Engineer: The target is a toxin from Actinomycetes.

Target sequence: MAIRWADSAEKHGIAREDALNAILNQIYHVEQFDEPRVESGVRPDLFIGPSRDRRMILEVMAAITPPNDILVFHVMEARRKILDIAERGTTE

Starting binder sequence: DEDLSPLSRIELKALRMITKNYLNKLMRKIRKAKSMKVMKRNVKKFMTAFSEFVQLEKALGVRDKKFLKRLSKFDKKYKKKVGNN

The predicted pose of the binder on its target:
Amino acid sequence: MAIRWADSAEKHGIAREDALNAILNQIYHVEQFDEPRVESGVRPDLFIGPSRDRRMILEVMAAITPPNDILVFHVMEARRKILDIAERGTTE
Amino acid sequence: DEDLSPLSRIELKALRMITKNYLNKLMRKIRKAKSMKVMKRNVKKFMTAFSEFVQLEKALGVRDKKFLKRLSKFDKKYKKKVGNN
């Protein structure tokens, strides 16, 4: 089991702990929401959730290799287009 | 057995949540298995993930008693079923 971080996950300067908080306190979760973005060929999950101070809503994209190998490759403040996809695709 | 002490509490919580999600999916796959081959394969994966979930709960000092009871009953039922066939 591991949590790994691609260089692309750091491009927007969002702390790893804020990305993990978004996963833990997810508002939306879309499984396998897009085409594979990593060498493993694993389709990514999308998580929409708050930063720790709740001042930002984040979009987090991760390739999850079962049971619990997580590669986070994208973290940024949630874009409206992505929020629209998450709202239509999520069943809580 | 993996030493989880270097992982932060928030990392452990995230891993636990992902492992729980996977266990729920495995239980659905095992219940719906159309062949003993598929069932045996997924029961092996279930046993590994169950062990890892317990390790994560130990490291966090938490115990989801209701979920653990579900996992234990499921494990007993399907171990017997794959062991008899």

Analyst: All structures and binding outcomes discussed here are computed predictions, not measurements.

Engineer: What does I10D do, in the binder's first helix?

Analyst: It is predicted to impair binding severely. Ile10 rests against Glu17, Leu20, Asn21 and Leu24 on a target helix, whereas the aspartate mutant cannot be placed reliably. A negative charge probably suits neither the two leucines nor the acidic Glu17.

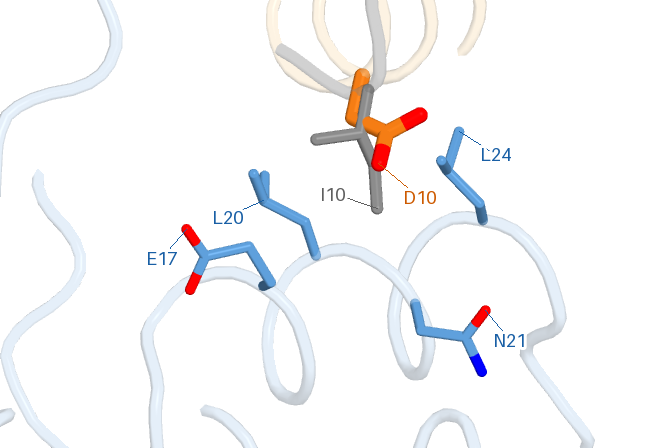
I10D beside target Glu17, Leu20, Asn21 and Leu24, with the old side chain gray, the new one orange and target residues blue. Dashes in these pictures mark polar contacts in a single prediction; some don't hold up in repeat predictions, and the text doesn't count them.

Engineer: And L4W, in the binder's opening loop?

Analyst: That mutant underperforms badly in silico. Tryptophan meets target Met1 just as leucine does, but binder Leu15 loses its contact with target Asn68. The bulky ring may shift how the binder sits.

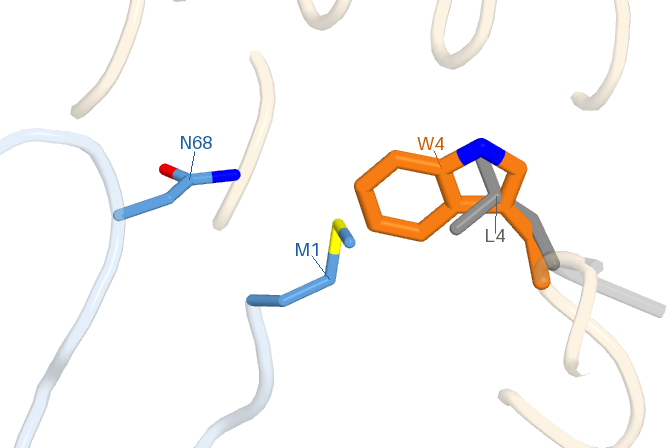
L4W with target Met1 and Asn68.

Engineer: How does K25L fare, further along the first helix?

Analyst: It is computed to be highly unfavorable. Lys25 forms a salt bridge with target Glu31, and with leucine no dependable binding arrangement emerges. Leucine cannot pair with a carboxylate, so the missing charge is the likely cause.

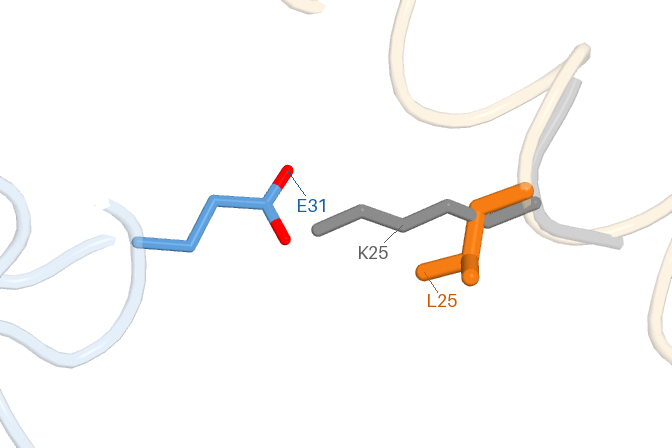
K25L with target Glu31.

Engineer: What about L15I, midway along that helix?

Analyst: It is predicted to be tolerated, with no real gain, so the parent sequence stays. Leu15 contacts target Met1, Ile3, Asn68 and Ile70, and isoleucine keeps all but Ile70. This largely hydrophobic patch seems to accept either shape.

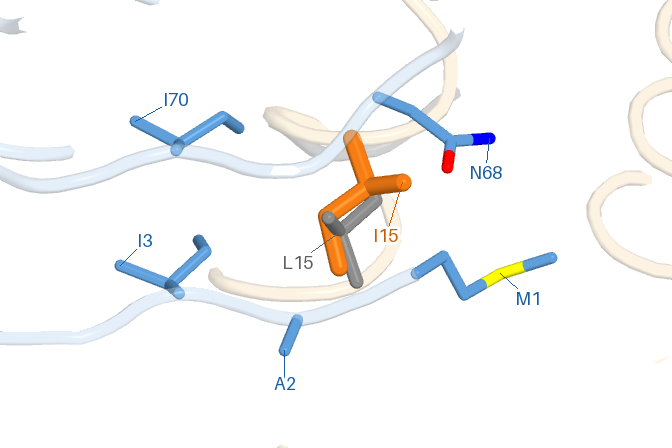
L15I among target Met1, Ile3, Asn68 and Ile70.

Engineer: And T19N, one turn further on?

Analyst: It is inferior by the score. Thr19 hydrogen-bonds to target Asn68, while asparagine only grazes target Pro67, and binder Glu52 also loses its contact with target Met1. Asparagine can form hydrogen bonds, but its geometry apparently does not reproduce this one.

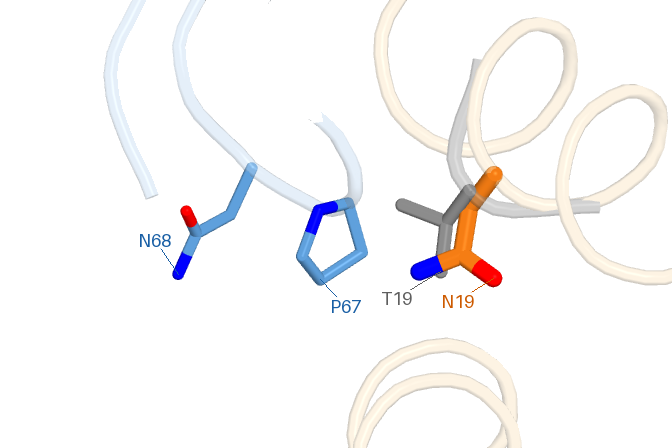
T19N with target Pro67 and Asn68.

Engineer: What happens with I10N?

Analyst: It is predicted to be very damaging. Isoleucine's packing against the target helix gives way to an uncertain placement of the binder. Since asparagine is neutral, this suggests that losing the hydrophobic side chain is costly even without aspartate's charge.

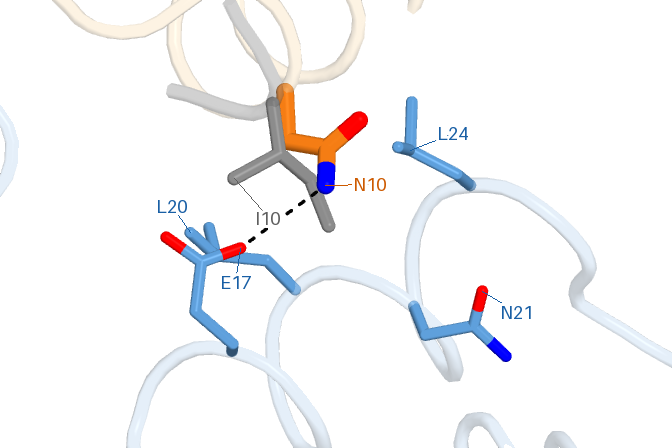
I10N beside target Glu17, Leu20, Asn21 and Leu24.

Engineer: And E11D, at the neighboring position?

Analyst: The mutant is far inferior by the score. Both glutamate and aspartate lie against target Ile3 and carry the same charge. The shorter reach might matter, but the contacts do not explain the drop.

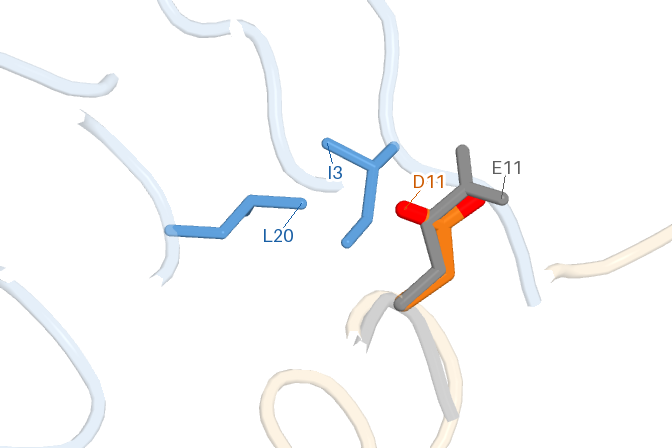
E11D with target Ile3 and Leu20.

Engineer: What does A49S do, in the binder's second helix?

Analyst: It is predicted to impair binding sharply. Alanine and serine both just brush target Pro67, yet binder Leu15 loses its packing against target Asn68, and binder Thr19 loses its hydrogen bond to that residue. The hydroxyl may indirectly disturb the fit around this target loop.

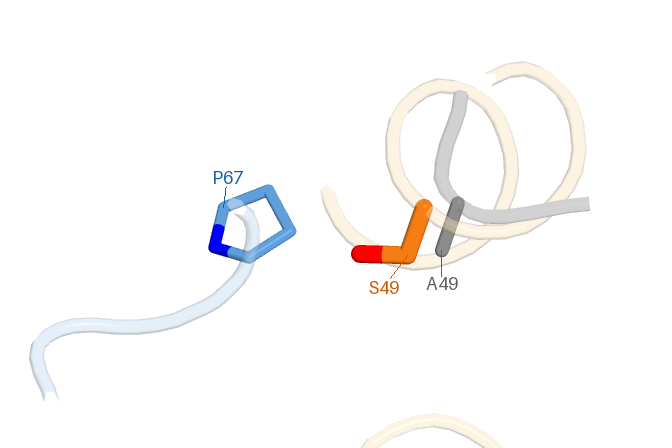
A49S with target Pro67.

Engineer: How about L7F, in the opening loop?

Analyst: It outperforms the parent sequence in silico. Leu7 has no consistent contact with the target, whereas phenylalanine settles against target Met1 and Ala2. The larger ring probably reaches nonpolar surface that leucine leaves uncovered. L7F becomes part of the parent sequence.

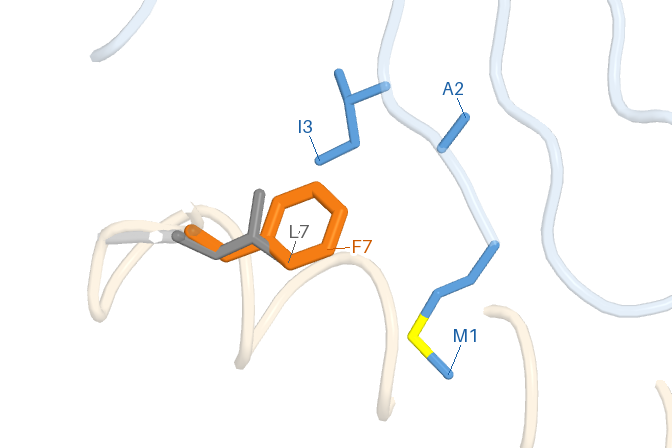
L7F with target Met1, Ala2 and Ile3.

Engineer: On that background, what does I10V do?

Analyst: It is computed to be about neutral, so Ile10 stays. Valine keeps the contact with target Leu20 but gives up Glu17, Asn21 and Leu24. Taken with the polar mutants, this suggests that nonpolar contact with Leu20 is the position's main job.

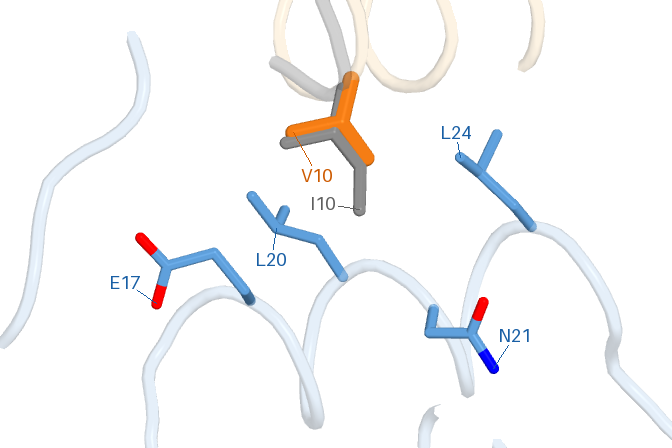
I10V beside target Glu17, Leu20, Asn21 and Leu24.

Engineer: And K13R, in the first helix?

Analyst: The mutation is predicted to be tolerated, without benefit, and is not kept. Lysine and arginine both lean on target Leu24, presumably through their similar hydrocarbon stems.

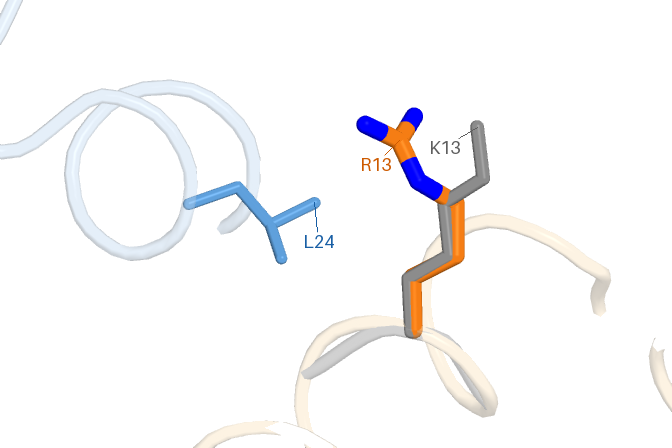
K13R with target Leu24.

Engineer: What about Y22K, in the same helix?

Analyst: It is computed to be strongly unfavorable. Tyr22 lies against Pro66 and Pro67 in a target loop, and the lysine mutant has no well-defined placement. Aromatic rings stack well on prolines, and a flexible, charged chain is probably a poor substitute.

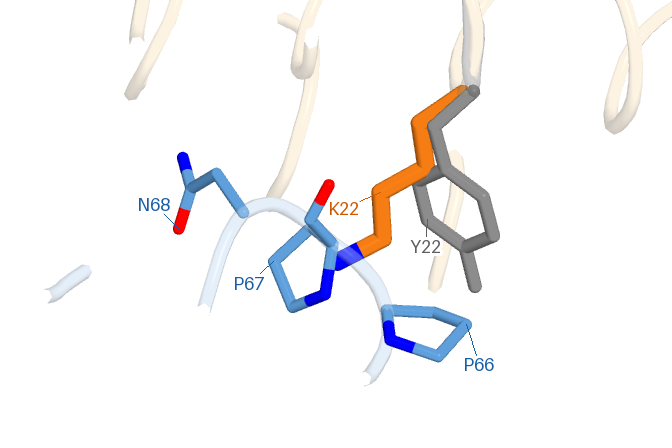
Y22K, overlaid on the parent's pose, with target Pro66, Pro67 and Asn68.

Engineer: How does A14Y compare, also in the first helix?

Analyst: It underperforms by a wide margin in silico. Ala14 makes only glancing contact with target Ile3, Leu20 and Leu24, and with tyrosine the modelled complex becomes unreliable. The space there is likely too small for the ring.

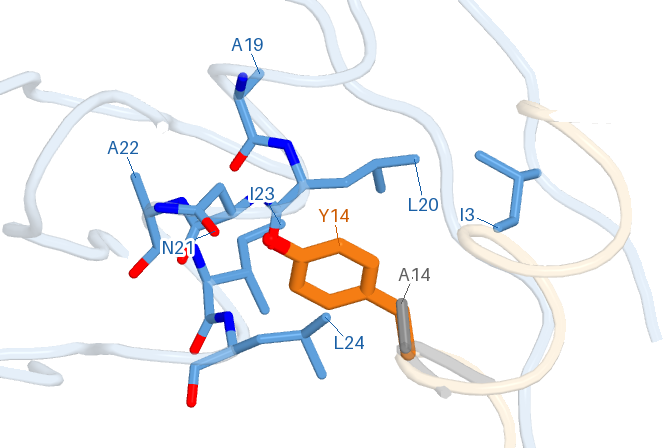
A14Y, overlaid on the parent's pose, with target residues including Ile3, Leu20, Ile23 and Leu24.

Engineer: And E52L, in the second helix?

Analyst: That mutation is predicted to be highly damaging. Glu52 touches target Met1 and hydrogen-bonds to target Asn68, while the leucine mutant finds no convincing position on the target. Leucine's side chain cannot make that hydrogen bond, which may account for the loss.

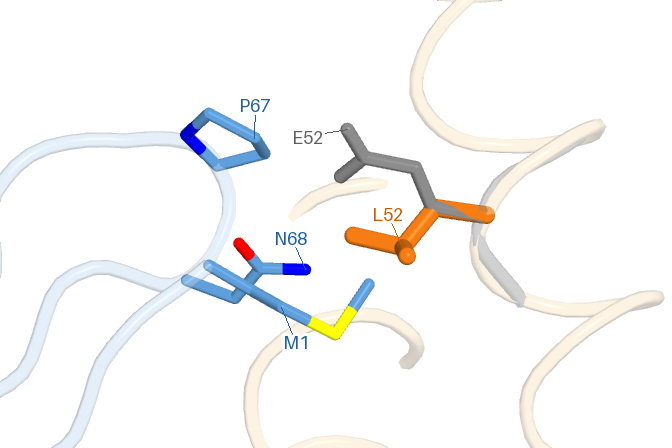
E52L, overlaid on the parent's pose, with target Met1, Pro67 and Asn68.

Engineer: Back in the first helix, what does E11R do?

Analyst: By the score, it is much inferior. Glu11 sits against target Ile3, but the mutant binder docks differently, with arginine only skimming target Ile57, Glu77 and Leu83. The reversed charge or added length may disfavor the original arrangement.

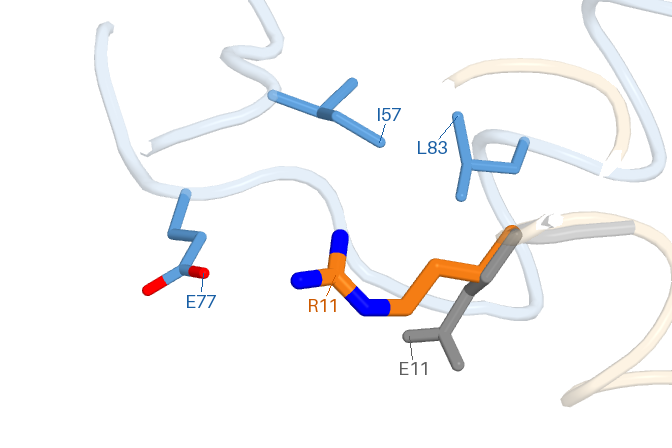
E11R with target Ile57, Glu77 and Leu83, the parent binder overlaid on the mutant's pose.

Engineer: And E11I?

Analyst: It is predicted to impair binding greatly. Glutamate's partner, target Ile3, is hydrophobic, yet isoleucine leaves the binder's placement unresolved. With aspartate and arginine also faring poorly, the position may need glutamate's combination of length and charge, though the contacts do not show why.

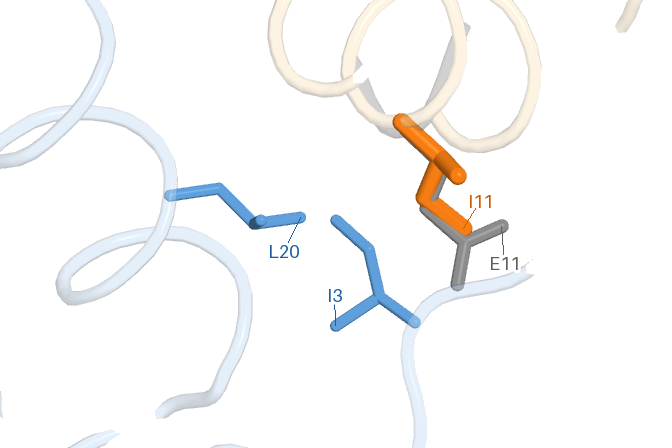
E11I with target Ile3 and Leu20.

Engineer: What does A14V do?

Analyst: It is predicted to be advantageous and joins the parent sequence. Where alanine hardly reaches the target, valine nestles against target Leu20 and Ile23, although binder Ile10 loses contact with target Glu17 and Leu24. Valine seems to fill a hydrophobic gap that alanine underfills and tyrosine overcrowds.

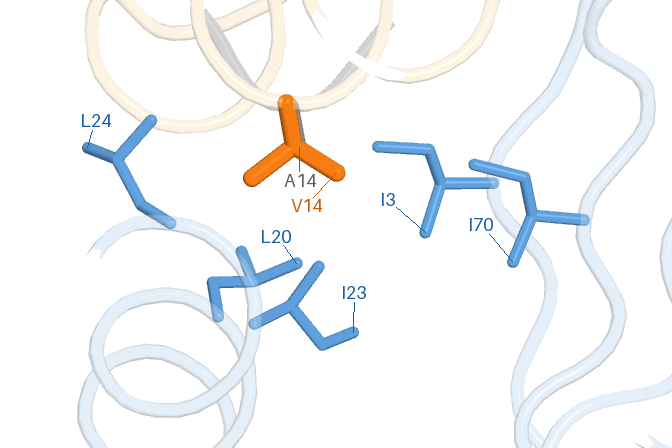
A14V among target Ile3, Leu20, Ile23, Leu24 and Ile70.

Engineer: Which design is best overall?

Analyst: L7F+A14V, which far outperforms the starting sequence in silico and has a confidently predicted interface.

Its sequence is: DEDLSPFSRIELKVLRMITKNYLNKLMRKIRKAKSMKVMKRNVKKFMTAFSEFVQLEKALGVRDKKFLKRLSKFDKKYKKKVGNN

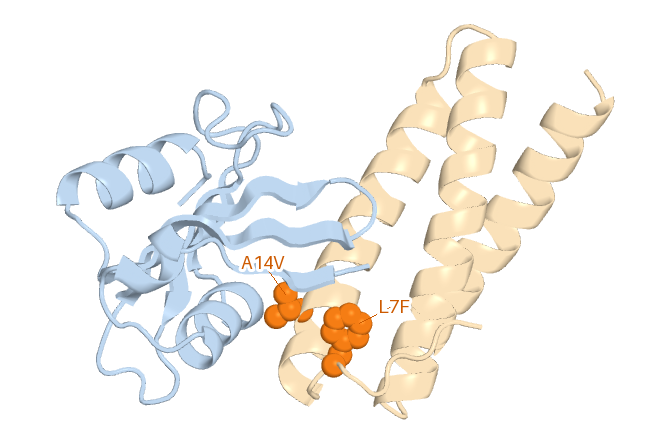
The whole L7F+A14V complex, with the target pale blue, the binder pale orange and the changed side chains as orange spheres.

Engineer: What does this target want from a binder?

Analyst: The predictions favor a hydrophobic face of well-sized side chains. On the binder, that means phenylalanine at 7 for target Met1 and Ala2, leucine or isoleucine at 15 for target Met1 and Ile3, isoleucine or valine at 10 for target Leu20, and valine at 14 for target Leu20 and Ile23. Binder Met17 and either lysine or arginine at 13 cover target Leu24, while binder Tyr22 covers target Pro66 and Pro67.

They also favor specific polar residues: binder Thr19 and Glu52 hydrogen-bonded to target Asn68, binder Lys25 paired with target Glu31, and glutamate retained at 11. They argue against polar residues at binder position 10, tryptophan at 4, tyrosine at 14, lysine at 22, serine at 49, and trading the charged side chains at 25 or 52 for leucine.